Nanobody swaps against a grass MADS-box protein

The target, a MADS-box domain-containing protein from Pooideae: MARQRGRVVLRRIEDRRRRGICFRKRRAGLVKKAEELAMLCDADVGLLVISPFDGTFQRFAAPATMENIIKRYQNFPEAQKRAQERSIFKEVTEQNQHH

The starting nanobody: DVQLVESGGGLVQAGGSLRLSCAASGFTFRYSDMYWGRQAPGKGREWVSGIFIVDGTTAYASSVKGRFTISRDNAKNTLYLQMNNLKPEDTALYYCVKPIVKPGKVYTPDNVEAYWGQGTQVTVSS

Modelled complex:
């Protein structure tokens, strides 16, 4: 039942067609797990996945709305102070995701 | 009541640029995802681009990626679409779109439930 050999090393799938198939399957599984966490465990889960292949997205939030999840982090006084102090670091890391 | 008013369309030569604007009201703009959609003559509506409340993340249909840039100004409640290197196939009525989202539902560009503006016409000549 359980695998008894060494861990799997994750590597980029170089063939674009196979990478696209893998992405669609794994995105579907990820969304399903997010739904299960929210429903079974009552965890607030927000998820946005953007395809590098066709630009499509999948978006999910439950049981809270995405708006409320974001508000909780952005409007919490201590979180707002820390977010301001870390804004330079956040801007650097986000450049790799946009454009 | 949600209102979405597009502007900035017009006639432009292929290779040219336009900047569309959308004035939004009737909801808390900064806490809503926003999209641009379009409808070419004789075709259905299609999603063009989105900007999400998750850190301002953006996404683009493959036909416009690299040429169009979505942005927003939350202080002015305004959504923008910068369109560069325009092609005749970009000719369409362009709509500002506010999605209607519910917790627990998975959303994609294909399952639109949304408020749509009146649209602004973009015509790209050869």
């Amino acid at each position: 039942m359980a695998r008894q050999r060494g861990r799997v090393v994750l590597r980029r799938i170089e063939d674009r067609r196979r990478r696209g198939i893998c992405f669609r399957k794994r995105r579907a599984g990820l969304v399903k797990k997010a739904e299960e966490l929210a429903m079974l465990c009552d965890a607030d889960v927000g998820l946005l996945v953007i395809s590098p292949f066709d630009g499509t997205f999948q978006r999910f939030a439950a049981p809270a709305t995405m708006e409320n999840i974001i508000k909780r982090y952005q409007n919490f006084p201590e979180a707002q102070k820390r977010a301001q102090e870390r804004s330079i670091f956040k801007e650097v890391t986000e450049q790799n995701q946009h454009h | 009541d949600v209102q979405l008013v597009e502007s900035g369309g017009g006639l432009v030569q292929a290779g040219g640029s336009l900047r569309l604007s959308c004035a939004a009201s009737g909801f808390t703009f900064r806490y809503s995802d926003m999209y641009w959609g379009r409808q070419a003559p004789g075709k259905g509506r299609e999603w063009v681009s989105g900007i999400f409340i998750v850190d301002g993340t953006t996404a683009y249909a493959s036909s416009v990626k690299g040429r169009f840039t979505i942005s927003r100004d939350n202080a002015k409640n305004t959504l923008y679409l910068q369109m560069n290197n325009l092609k005749p196939e970009d000719t369409a009525l362009y709509y500002c779109v506010k999605p209607i989202v519910k917790p627990g539902k998975v959303y994609t560009p294909d399952n639109v439930e949304a408020y749509w503006g009146q649209g602004t016409q973009v015509t790209v000549s050869s």

The site spans target strands carrying hydrophobic L48, I50 and F57 and charged R59, along with nearby loops and helices. The binder's CDR1 and CDR2 loops contact both the strands and the helix bearing target M66, E67 and K71, while CDR3 makes backbone hydrogen bonds with target R59 and A61.

All structures and binding outcomes here are computed predictions, not measurements. Numbering is sequential along each chain, and residues belong to the binder unless marked as the target's. Each variant is built on the working design, the best so far, and compared with it.

1. Would the F52P, G56P, K105Q and Y107A variant hurt the binder's grip on the target? Yes, predicted binding weakens sharply, and the starting design stays. In CDR2, F52 rests against target L48 and F57 before the swaps; afterward, the binder cannot be placed reliably. Losing that ring and forcing two prolines into the loop could spoil the fit, though the CDR3 swaps may contribute.

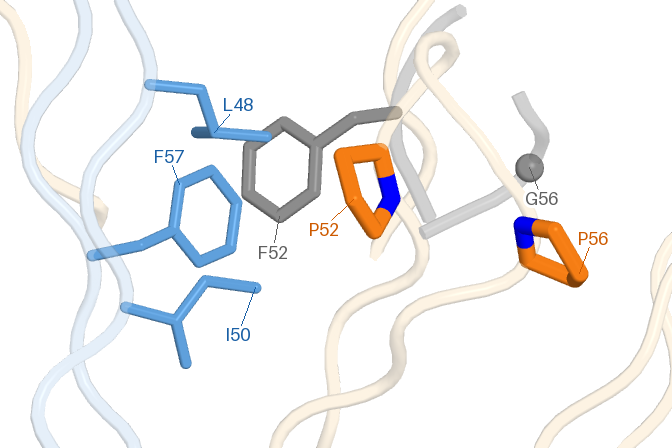
F52P and G56P near target L48, I50 and F57, with old side chains gray, new ones orange and target residues blue. Here and below, any dashes link polar atoms that lie close in one sampled model; the discussion ignores those that don't recur across predictions.

2. Does pairing F52Y with P109Y raise binding? It doesn't; predicted binding falls steeply. Tyrosine adds a polar hydroxyl where F52 meets hydrophobic target residues, and a bulky ring where P109 in CDR3 lies against target T56 and F57. Either might crowd the interface, but no dependable structure emerges to show which.

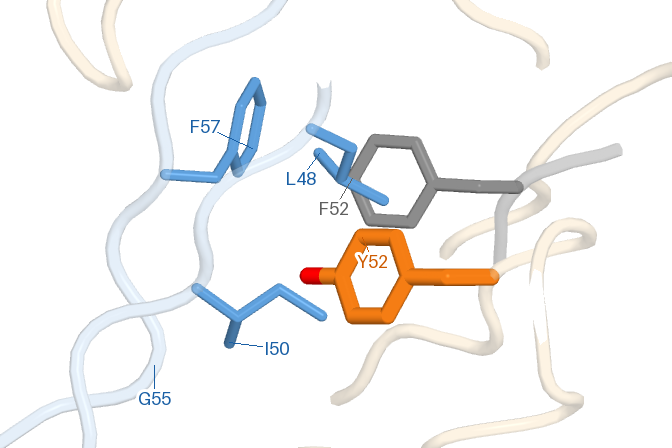
F52Y beside target L48, I50, G55 and F57.

3. What happens to binding in the G56D and P109I variant? It likely goes up, and this becomes the working design. I109 keeps proline's contact with target F57 but drops target T56. Elsewhere, F52 gains target I50 and framework S62 leaves target D54. Hydrophobic packing may improve, although D56, which like the glycine has no lasting target contact, could be helping indirectly.

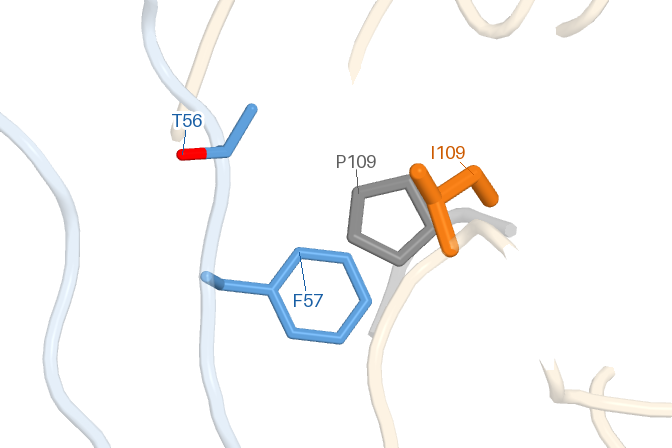
P109I beside target T56 and F57.

4. Is the interaction likely to be reinforced by Y107V and V112I? No, likely undermined. Valine keeps the backbone hydrogen bond from position 107 to target R59, I112 newly grazes target F57, and I109 picks up target T56. These CDR3 contacts don't explain the loss; perhaps the tyrosine ring helps support the loop.

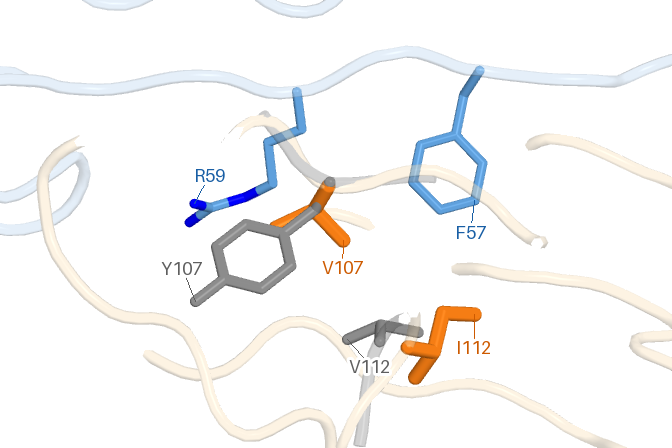
Y107V and V112I with target F57 and R59.

5. Would T58I with V101L loosen the binder's hold? Yes, it is predicted to weaken binding. Position 58 in CDR2 only brushes target I50 with either side chain, and L101 in CDR3 leans on target R59 as valine does. The unchanged contacts leave the decline unexplained.

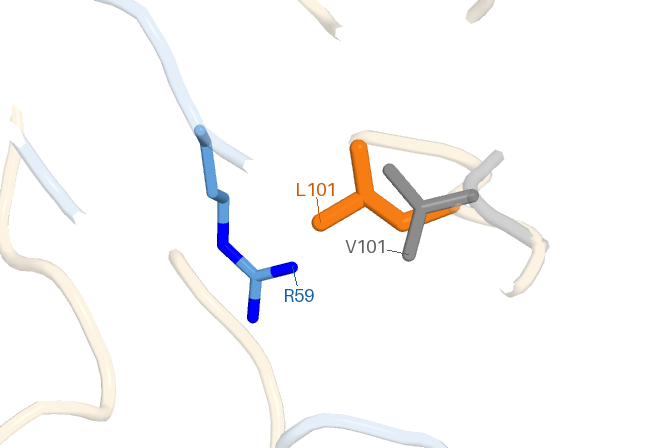
V101L next to target R59.

6. Does combining T58I with I109P raise binding? No, it lowers predicted binding. I58 still just skims target I50. With proline back, position 109 regains target T56, S62 returns to target D54, and F52 loses target I50. That lost packing might matter, but T58I is shared with the previous variant and could also be responsible.

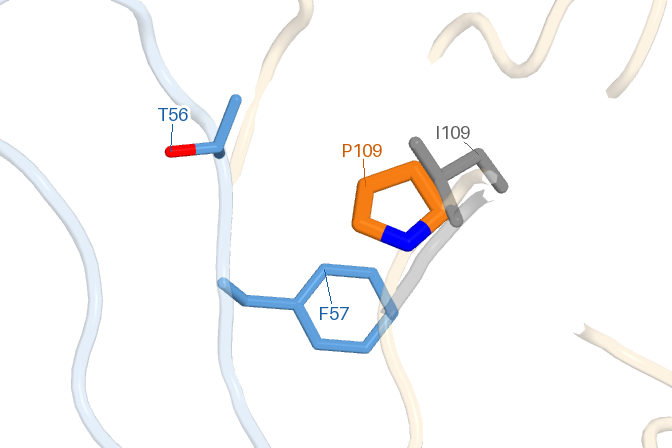
I109P alongside target T56 and F57.

7. What happens to binding with I53W, T58V, G104M and V106F? It likely drops a long way, and the binder's position becomes uncertain. In the working design, I53 sits against target M66, E67 and I70, V106 against target V31, E35 and F60, and G104 hydrogen-bonds to the backbone of target A61. All three grow considerably, perhaps beyond the room available.

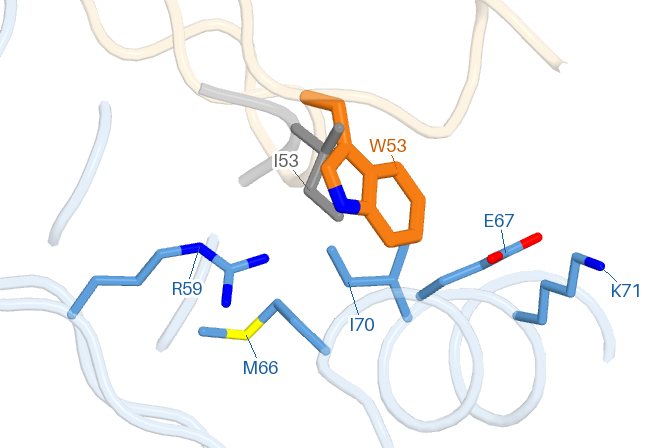
I53W, overlaid on the earlier design's pose, near target M66, E67 and I70.

8. Are D55G and Y107V likely to reinforce the interaction? No, they likely undermine it. Glycine gives up a faint contact with target T93, and neighboring V54 loses target L48. V107 again preserves the backbone bond to target R59. A second decline with Y107V suggests the tyrosine offers more than its backbone, though neither variant isolates it.

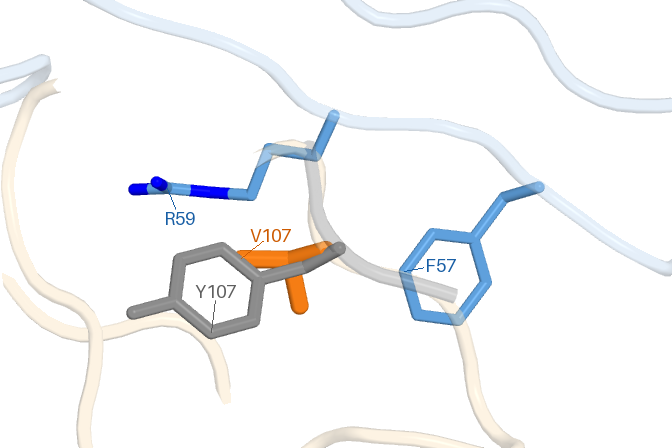
Y107V with target F57 and R59.

9. Would F52Q and A59S hurt the binder's grip? Yes, severely, according to the prediction, which finds no trustworthy bound arrangement. Before the swaps, F52 covers target L48, I50 and F57, and A59 also meets target I50. Glutamine and serine are polar, and probably make poor partners for a patch whose side chains offer no hydrogen bonds.

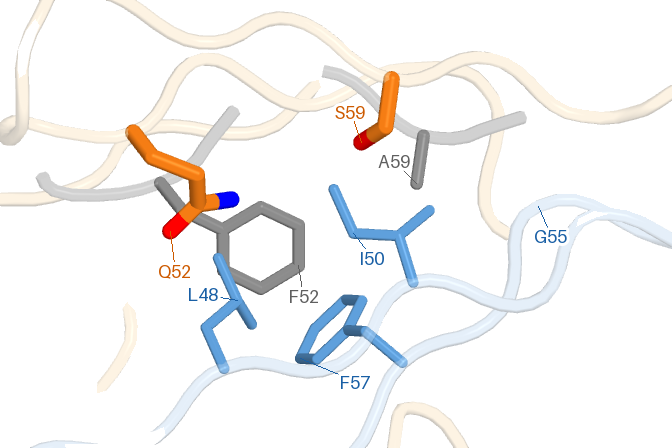
F52Q and A59S near target L48, I50 and F57.

10. Do Y31S, F52M, T108R and I109V raise binding? They don't; modelled binding is far lower, and the new contacts are unclear. The swaps remove the Y31 ring from target E67 and K71 and the F52 ring from the hydrophobic patch. Small serine and flexible methionine may not replace those flat surfaces, though the CDR3 swaps beside target Q58 and F57 could also cost something.

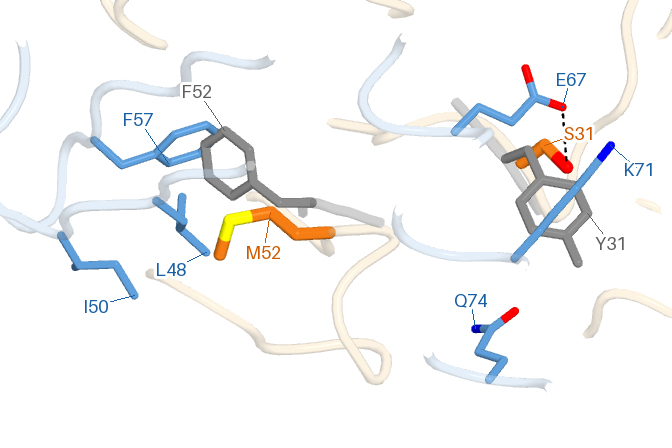
F52M and Y31S with target L48, I50, F57, E67 and K71.

11. What happens to binding in the Y31F, Y35D, I53F and T58L variant? It likely plunges, leaving no reliable picture of the complex. Y35D puts a negative charge where a CDR1 ring meets target F57, a plausible penalty. Y31F also removes a hydroxyl near target E67 and K71, while I53F adds bulk against the same helix.

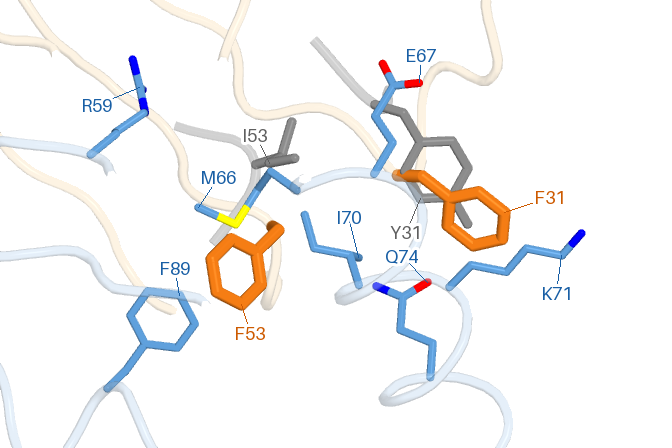
I53F and Y31F near target M66, E67, I70 and K71.

12. Is the interaction likely to be strengthened by Y31S, Y35N, V54I and K105G? No, likely much weakened, with no settled placement. Both CDR1 tyrosines become small polar residues, presumably losing their packing against the target helix and target F57. V54I also enlarges a side chain already lodged among target L48, M66 and F89, and K105G may slacken CDR3.

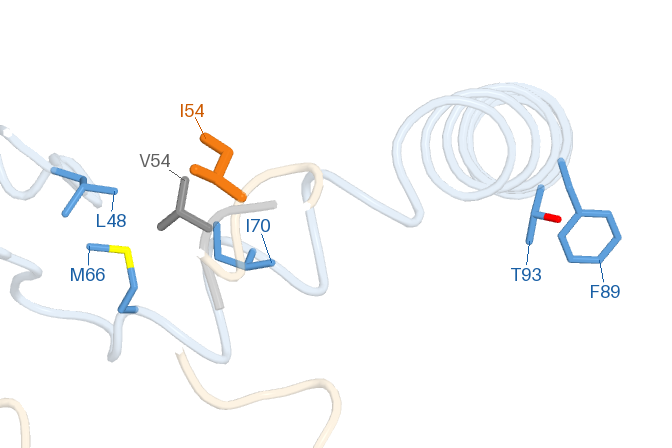
V54I among target L48, M66, I70 and F89.

13. Would K105R and Y107K weaken the binder's hold? Yes, greatly, in the prediction. K105 only grazes target R59 and F60, and arginine keeps its charge. Y107K, however, adds positive charge at a position whose backbone pairs with positively charged target R59. Repulsion or loss of the ring could be the cause, but the modelled complex is too uncertain to tell.

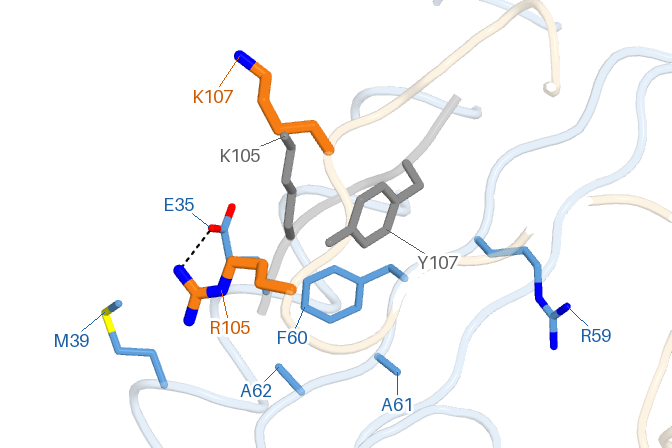
K105R and Y107K near target E35, R59, F60 and A61.

14. Does D33Y together with A59L raise binding? It doesn't; expected binding falls heavily, and no clear binding mode remains. Neutral tyrosine cannot reproduce the salt bridge from D33 in CDR1 to target R59. Leucine may also be too large where the binder's A59 meets target I50.

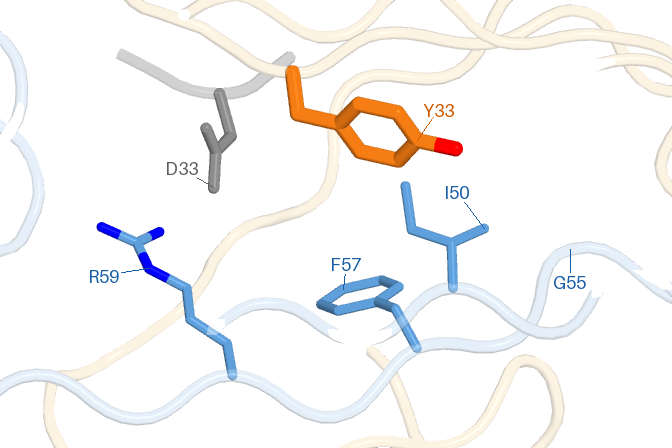
D33Y with target I50, F57 and R59.

15. What becomes of binding with Y31K and G104N? It likely goes far down, and the new contacts cannot be trusted. Lysine replaces a ring lying against target E67 and K71, and might repel the latter. Asparagine adds a side chain where glycine bonds to the backbone of target A61, possibly obstructing that close approach.

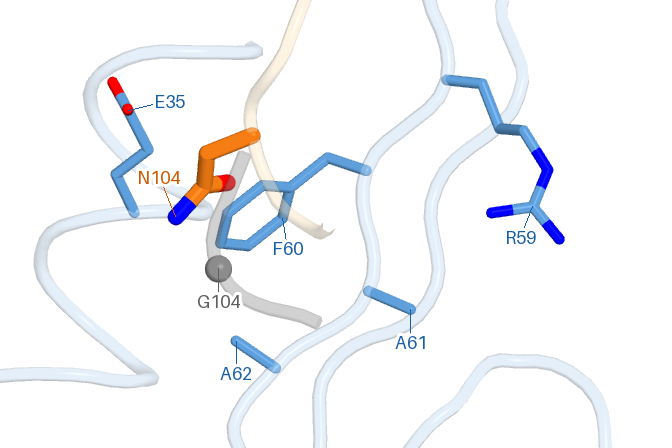
G104N, overlaid on the earlier design's pose, near target F60, A61 and A62.

16. Is the interaction likely to be reinforced by D55G, V101L, I109P and V112I? Yes, likely reinforced, and all four enter the working design. The longer L101 keeps target R59 and now reaches target M66, while P109 regains target T56. G55 and I112 have no persistent target contact, and CDR2 gives up packing of F52 on target I50, I53 on target E67 and V54 on target L48. Leucine's new hydrophobic contact may help, but each swap appears in an earlier losing variant, so the benefit seems to depend on the combination.

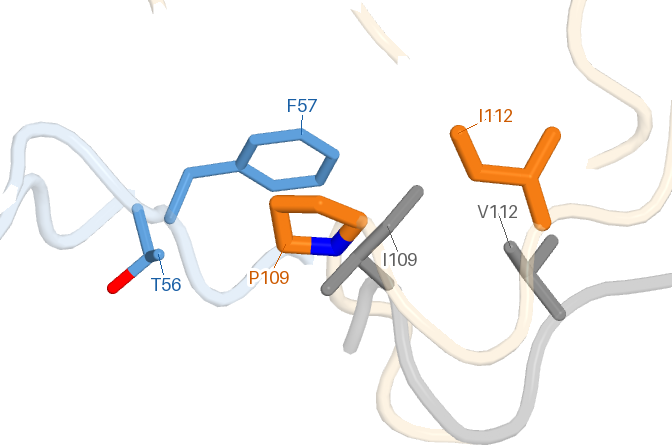
I109P and V112I with target T56 and F57.

17. Would T28N, Y31H, F52V and L101F hurt the binder's grip? Yes, predicted binding is far weaker. Position 28 stays out of contact and H31 retains target E67 and K71. V52, though, keeps only target L48, losing target F57 and R59, and F101 loses target M66. T57 also leaves target L48. The thinner packing probably outweighs a new contact between I112 and target F57.

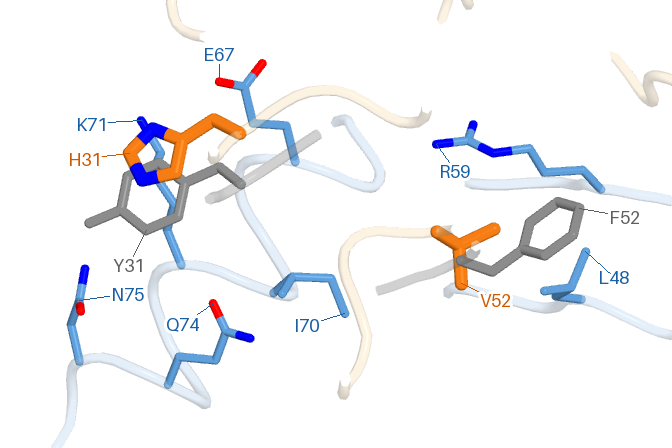
Y31H and F52V near target L48, R59, E67 and K71.

18. Do T28Y, D33R, F52V and Y107F raise binding? No, computed binding is much lower, with no convincing fit. D33R replaces the salt-bridge partner of target R59 with a like charge, and F52V shrinks another of that arginine's contacts. These seem likelier causes than T28Y, at a position without steady contact, or Y107F, which keeps a ring.

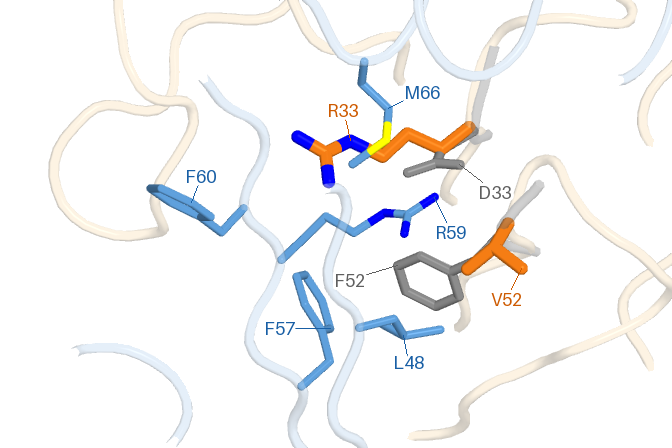
F52V and D33R, overlaid on the earlier design's pose, near target L48, F57 and R59.

19. What happens to binding with Y35R, F52K, G104S and T108I? It likely falls sharply, and the binder's placement is unresolved. Two rings that contact target F57 become positive side chains, probably ill suited to a hydrophobic surface beside target R59. G104S may also disturb the backbone bond to target A61, while T108 has only glancing contacts to lose.

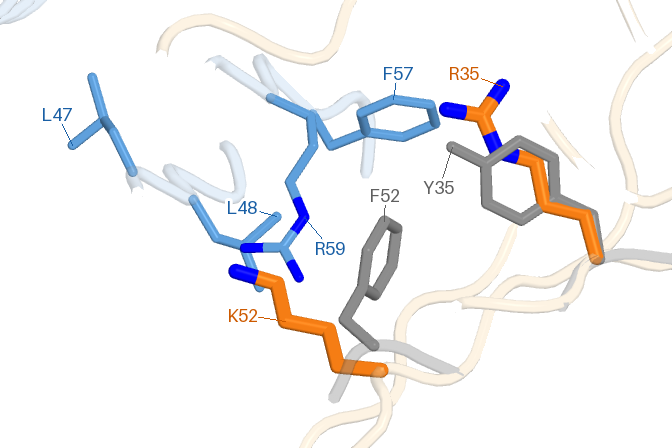
F52K and Y35R with target L48, F57 and R59.

The best design overall is variant 16: DVQLVESGGGLVQAGGSLRLSCAASGFTFRYSDMYWGRQAPGKGREWVSGIFIVGDTTAYASSVKGRFTISRDNAKNTLYLQMNNLKPEDTALYYCVKPILKPGKVYTPDNIEAYWGQGTQVTVSS

It differs from the start by D55G, G56D, V101L and V112I, with position 109 back at proline. It is predicted to bind far better than the starting nanobody, with moderate confidence in the modelled interface.

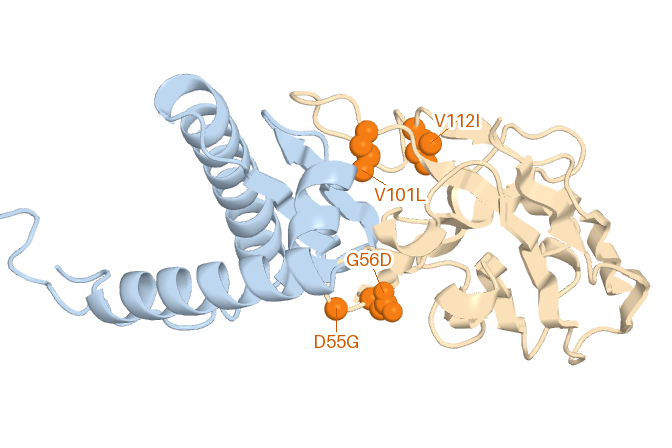
The final complex, with the target pale blue, the binder pale orange and side chains that differ from the start as orange spheres.

The predictions favor a binder that covers target L48, I50 and F57 with aromatic Y35, W47 and F52, supported by small T57 and A59. They favor acidic D33 opposite target R59, and Y31 and hydrophobic I53 against the helix bearing target E67, I70 and K71. In CDR3, they favor G104 and Y107 for backbone pairing, compact V106 against target V31 and F60, and proline or isoleucine at 109, depending on the other swaps. L101 reaching target M66 is favored in company with G55, D56, P109 and I112.

Since no swap is tested alone, the cautions are inferences. The predictions argue against replacing F52, even with tyrosine, against losing the salt bridge or the tyrosines at 31, 35 and 107, against bringing charged or small polar side chains onto the hydrophobic patch, and against adding bulk at binder positions 53 and 104.